# Reshaping a minibinder against a Burkholderiaceae acyl carrier protein

The surface in question is a mostly helical patch on an acyl carrier protein from Burkholderiaceae, where greasy side chains mix with serines and acidic groups. A 94-residue minibinder covers it with two helices. Structures and effects on binding are all computed, not measured, and each verdict reflects how a structure prediction model scores the interface.

Target sequence: MEDHVNVFDALAGLIPQIAAIEIAEASLTRDTMLTGDLMLDSISLLSLMALTEERFGISFAEHTEEVADLATVGDAVDLVETLLAVKV

Starting binder: DERREARRKKLREFKLAARFIERMIKKLRKAGPGGDKKAIRRLFRFVQIFARSFERYLDELGDDEDEEVEDLKDAVDELVESVEELFEEYFAEA

Predicted complex (target, then binder):
Amino acid sequence: MEDHVNVFDALAGLIPQIAAIEIAEASLTRDTMLTGDLMLDSISLLSLMALTEERFGISFAEHTEEVADLATVGDAVDLVETLLAVKV
Amino acid sequence: DERREARRKKLREFKLAARFIERMIKKLRKAGPGGDKKAIRRLFRFVQIFARSFERYLDELGDDEDEEVEDLKDAVDELVESVEELFEEYFAEA
């Protein structure tokens, strides 16, 4: 498996598992609003974080402020990329 | 049927959210009482949101609670207690 996994594509695959509305994976962009566009409530966001930790083998425990401040899909991608860079 | 399916999907979300919170508790407990107090405050807020949302979910279920829901209620009680203990450990020397 390549070390340069596209984090956006992986997250775009997880989001439909949580979203209450039907989401076309191809319609997601970095600017897509998690609550405003995808209609994720607080529990859905925490669920997405659980799936993300499992998918990437990372932990958000030391980044709780960043988790609380996530607004867009791009924010989530950036946080995951940051955590993957230090995981090694 | 649609209502039941929506309740099942939401229940899965609560289970995932609880797993996330449990992992955060474990990590922050290992860091110890000298760790990041901001992280503990955020964890406590996540738990408050979770507990409030779960109470609403239980209210909407009424008498339709099954064994899976009852097991989650027990897990939530333990999770809340664990976070309260962790919070006290971090802020007891304020």
């Amino acid at each position: 498996m390549e070390d340069h996994v596209n984090v956006f594509d992986a997250l775009a695959g997880l989001i439909p598992q949580i979203a209450a509305i039907e989401i076309a994976e191809a319609s997601l962009t970095r600017d897509t609003m998690l609550t405003g566009d995808l209609m994720l409530d607080s529990i859905s966001l925490l669920s997405l974080m659980a799936l993300t930790e499992e998918r990437f083998g990372i932990s958000f425990a030391e980044h709780t402020e960043e988790v609380a401040d996530l607004a867009t899909v791009g924010d989530a991608v950036d946080l995951v990329e940051t955590l993957l860079a230090v995981k090694v | 049927d649609e209502r039941r399916e929506a309740r099942r999907k939401k229940l899965r979300e609560f289970k995932l959210a609880a797993r996330f919170i449990e992992r955060m508790i474990k990590k922050l407990r290992k860091a110890g009482p000298g760790g990041d107090k901001k992280a503990i405050r955020r964890l406590f807020r996540f738990v408050q949101i979770f507990a409030r949302s779960f109470e609403r979910y239980l209210d909407e279920l009424g008498d339709d609670e099954d064994e899976e829901v009852e097991d989650l209620k027990d897990a939530v009680d333990e999770l809340v207690e664990s976070v309260e203990e962790l919070f006290e450990e971090y802020f007891a020397e304020a």

Binder helix 1 runs past the target's S47, L46 and E53, while helix 2 covers the target's I43, T64 and A68. Each trial changes the template, the best binder so far, and is compared with it.

## Trial 1

Q: What does E13L's swap to a greasy side chain do in the pair E13→L + R42→K?

A: Predicted affinity decreases sharply. In the template, E13 hydrogen bonds to the target's S44 and S47, and R42 rests on target T64 and A68. The variant cannot be placed reliably, so neither change can be singled out.

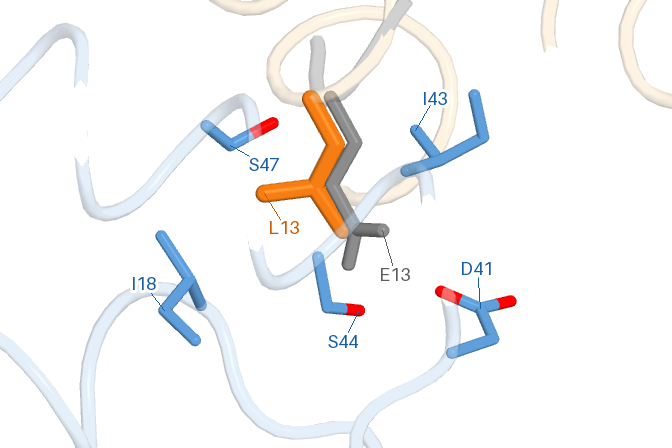
E13→L near target D41, S44 and S47, with the old side chain gray, the new one orange and target residues blue. Dashes in these pictures mark polar contacts in a single prediction; the discussion ignores those that don't recur across predictions.

## Trial 2

Q: How does I21→V + R23→V fare?

A: It is far inferior by the score, with no dependable binding geometry. I21 only grazes target L46, whereas R23 forms salt bridges with target E53 and E54 and hydrogen bonds to the A50 backbone. Losing those is a plausible but unisolated cause.

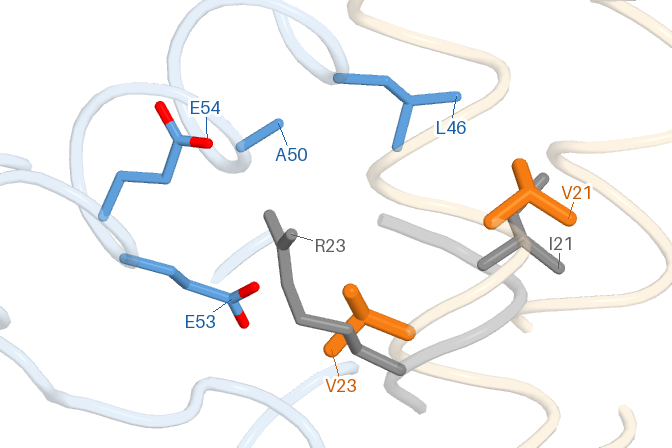
I21→V and R23→V with target L46, A50, E53 and E54.

## Trial 3

Q: What happens with F20→L?

A: Predicted affinity holds steady, and the template stays. The ring spans target L46, M49, A50, E53 and F60; leucine keeps only F60. New packing by binder E13, L16 and I21 may compensate.

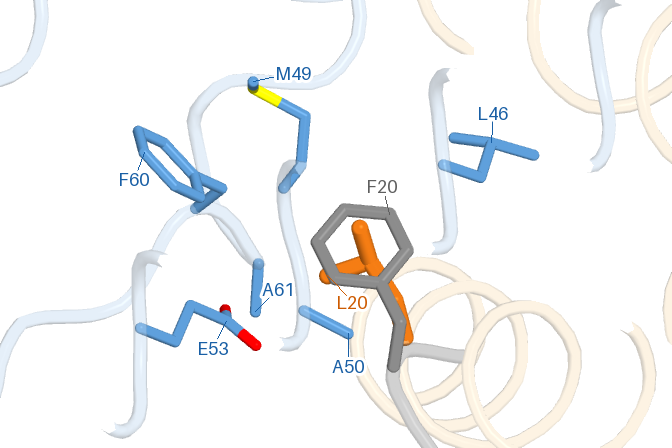
F20→L among target L46, M49, A50, E53 and F60.

## Trial 4

Q: What about L16→P + A17→R?

A: Predicted affinity decreases steeply, and no trustworthy complex emerges. L16 normally lies on target S47 and L51, and A17 on target L46. Proline may disrupt helix 1, or arginine may crowd a snug, greasy spot.

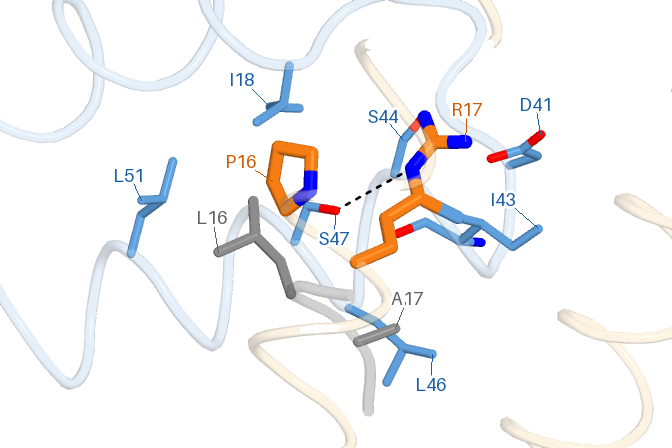
L16→P and A17→R near target L46, S47 and L51.

## Trial 5

Q: What does E13→N do?

A: Predicted affinity increases, and this becomes the template. Glutamate sits near the like-charged target D41. Asparagine removes that charge, keeps the hydrogen bonds to target S44 and S47, and adds one to the target's I18 backbone. Binder K9 also gains contacts, though K10 loses its salt bridge to target D41. A neutral, polar side chain seems to suit this spot.

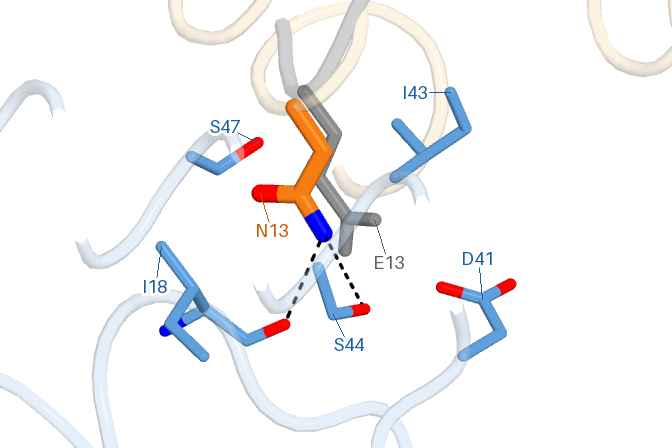
E13→N beside target I18, D41, S44 and S47.

## Trial 6

Q: How does L16→N + F20→L compare?

A: The pair is superior by the score and is carried forward. N16 keeps leucine's packing on target S47 and L51 and adds a hydrogen bond to S47. L20 covers target L46, M49, A50 and E53, while binder M24 takes over the contact with target F60. F20→L was neutral earlier, which hints at N16, but that change is not tested alone.

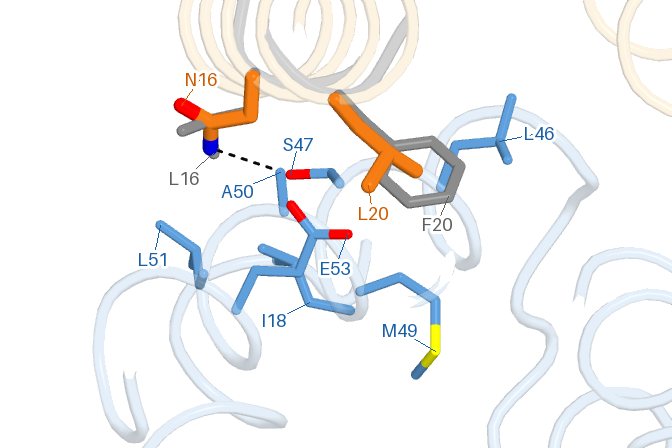
L16→N and F20→L along target L46, S47, M49 and L51.

## Trial 7

Q: What comes of R23→K?

A: The score is essentially unchanged, so arginine stays. Lysine keeps the salt bridge to target E53 but lets go of E54 and the A50 backbone, suggesting those contacts are dispensable.

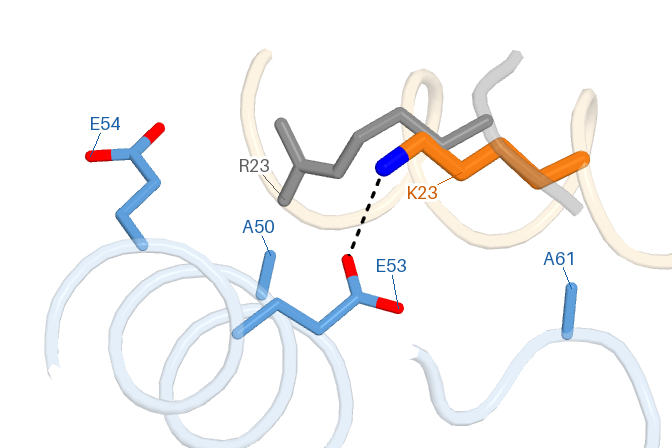
R23→K facing target A50, E53 and E54.

## Trial 8

Q: And L20→F + R23→K?

A: Predicted affinity decreases greatly. K23 again pairs with target E53, while F20 gains target F60 and binder M24 loses it. Since lysine alone is tolerated, suspicion falls on the ring or the combination. The contacts do not explain so large a drop, especially as the two side chains at 20 tied in trial 3.

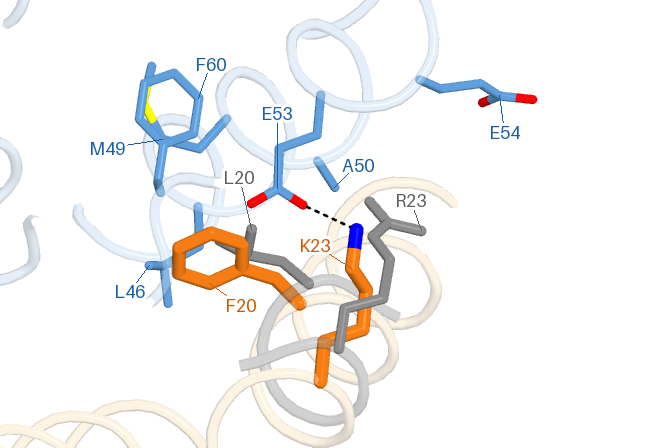
L20→F and R23→K with target M49, E53, E54 and F60.

## Trial 9

Q: What is the effect of R23→N?

A: This variant is inferior by the score. Short, neutral asparagine loses both salt bridges and only brushes target E53 and A61. Given lysine's result, the position appears to need a positive charge that reaches E53.

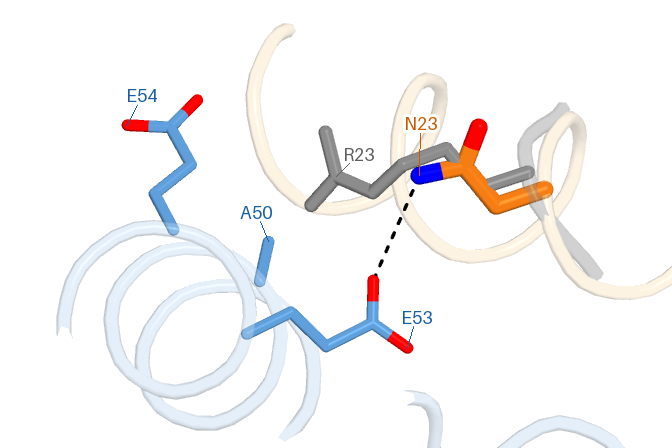
R23→N opposite target A50, E53 and E54.

## Trial 10

Q: Where does N16→L + F46→M lead?

A: To a large decrease in predicted affinity. Leucine adds packing on target A50 but cannot hydrogen bond to S47. Methionine keeps phenylalanine's contact with target L46 and loses T64. Either loss could matter.

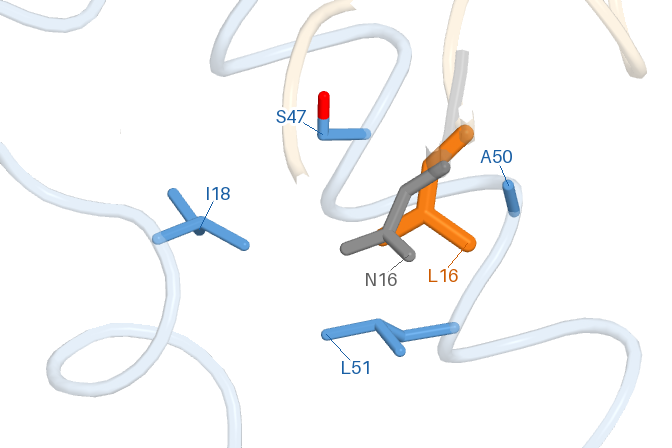
N16→L near target S47, A50 and L51.

## Trial 11

Q: How about M24→I + F50→V?

A: Predicted affinity is about level, and neither change is kept. I24 retains target A61 but gives up F60 and T64. V50 still touches target I43, so a ring there seems optional.

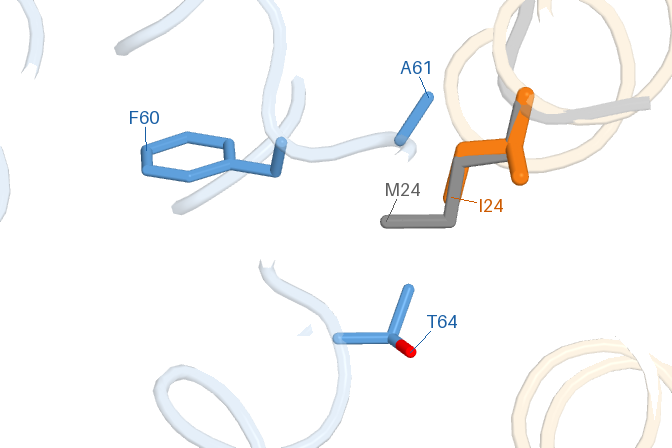
M24→I beside target F60, A61 and T64.

## Trial 12

Q: What follows from R42→I + F46→W?

A: Predicted affinity increases, and both changes join the template. Isoleucine trades arginine's salt bridge with target E65 for packing against it, and keeps T64 and A68. Tryptophan extends phenylalanine's reach from target L46 and T64 to V67 and A68. Fuller coverage of this largely nonpolar patch may be the reason, though the credit cannot be divided.

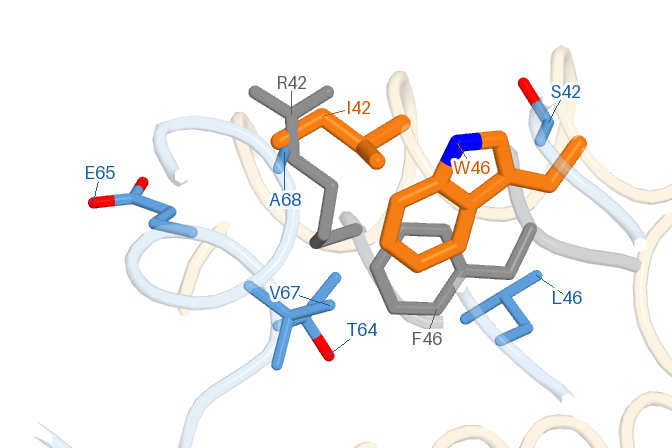
R42→I and F46→W over target L46, T64, E65, V67 and A68.

## Trial 13

Q: What does I49→D + S53→F bring?

A: No real change in the score, so the template stands. Binder position 49 skims target S42 either way. F53 reaches target D41 and I43 where serine had no lasting contact, but the pair shows no net benefit.

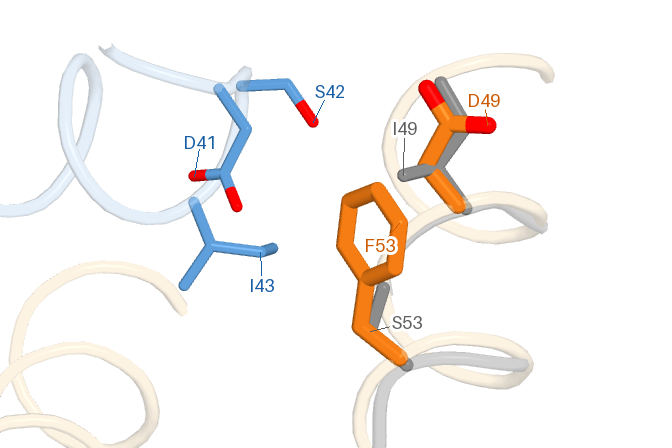
I49→D and S53→F near target D41, S42 and I43.

## Trial 14

Q: What happens with K10→R?

A: Predicted affinity stays put, as does the template. Neither side chain holds on to the target, and a regained salt bridge from binder R19 to target E54 makes no evident difference.

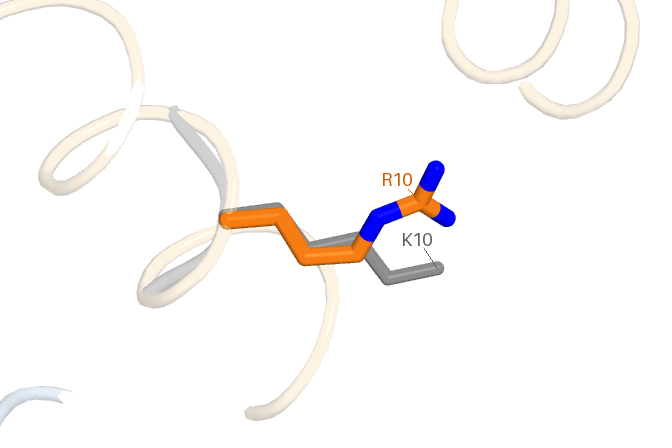
K10→R, with no target residue close enough to draw.

## Trial 15

Q: How does S53→F + E55→S do?

A: It ties with the template and is set aside. F53 leans on target D41, while binder position 55 stays clear of the interface. Again, added packing at this edge yields no net gain.

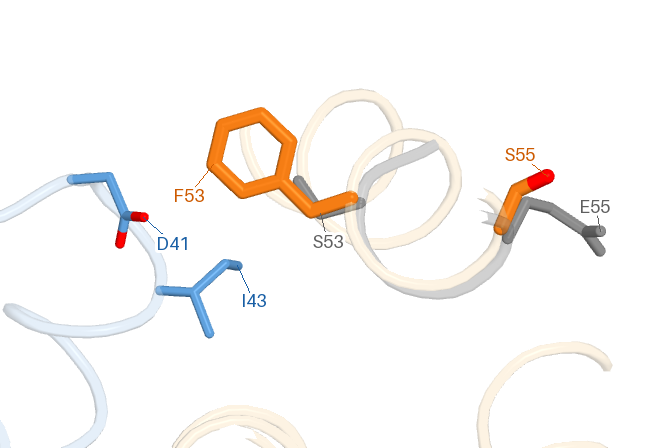
S53→F and E55→S with target D41 and I43.

## Trial 16

Q: What about K10→R + R23→K?

A: The score is comparable, and neither is adopted. Position 10 remains unengaged. K23 swaps arginine's hydrogen bond to target S59 for packing on A61, preserving the E53 salt bridge.

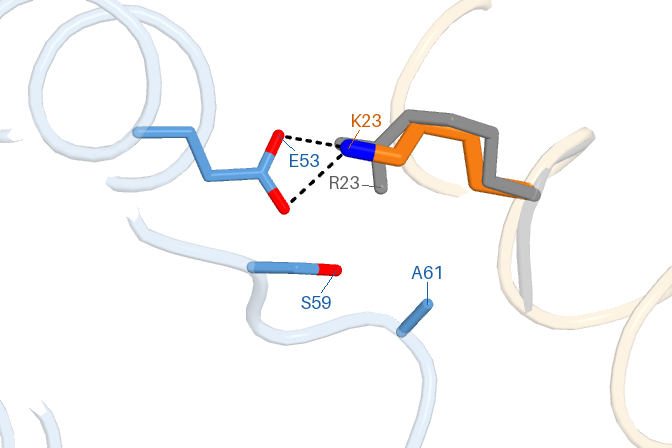
R23→K with target E53, S59 and A61.

## Trial 17

Q: What results from R23→K + L28→F?

A: Predicted affinity barely moves, leaving the template in place. K23 still pairs with target E53. F28 newly reaches target T64, but binder L43 loses that contact, so the two may cancel.

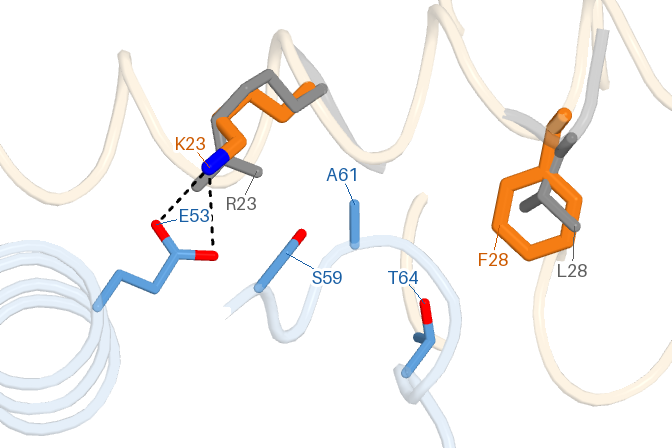
R23→K and L28→F near target E53, S59, A61 and T64.

## Trial 18

Q: How does R3→L + K10→R compare?

A: The two designs score alike, and the template is retained. Neither position makes a steady target contact before or after, which fits the result.

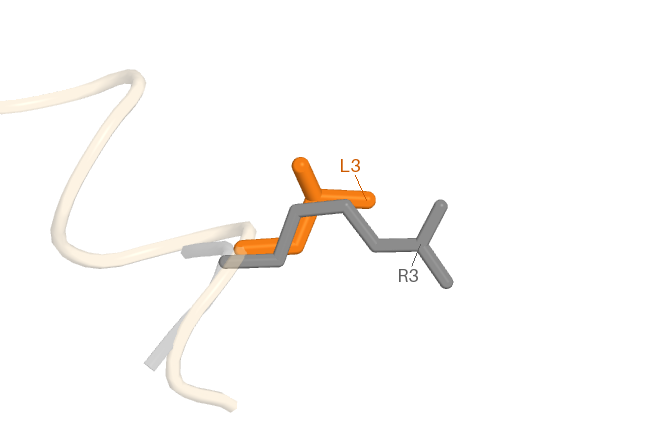
R3→L, with no target residue near enough to show.

## The best design and what the target wants

The best design is that of trial 12, carrying E13→N + L16→N + F20→L + R42→I + F46→W. It is far superior to the start by the score, and its interface is predicted with confidence.

Final binder: DERREARRKKLRNFKNAARLIERMIKKLRKAGPGGDKKAIRILFRWVQIFARSFERYLDELGDDEDEEVEDLKDAVDELVESVEELFEEYFAEA

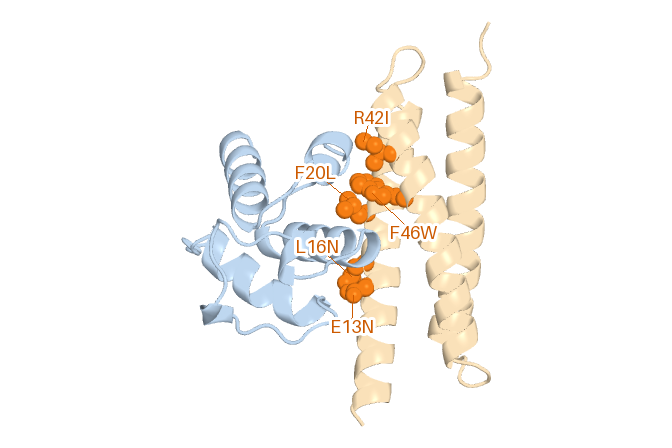
The final complex, with the target pale blue, the binder pale orange and changed side chains as orange spheres.

On helix 1, the predictions favor neutral hydrogen bonders at binder positions 13 and 16, facing the target's S47 and nearby I18 backbone. Asparagine is supported on its own at 13, and in paired changes at 16. They also favor leucine at 20 in this setting, against target M49 and F60, and a long positive side chain at 23 to meet target E53.

On helix 2, they favor isoleucine at 42 together with tryptophan at 46, covering the target's L46, T64, V67 and A68. Binder F14, A17 and F50 cover target I43, although valine appears tolerated at 50. Changes at binder positions 3, 10, 28, 49, 53 and 55 offer no computed gain.

The predictions argue against an acid at 13 beside target D41, and against a short, uncharged residue at 23. Proline at 16, arginine at 17, methionine at 46 and a late return to phenylalanine at 20 also deserve caution, though each loses predicted affinity only in the company of a second change.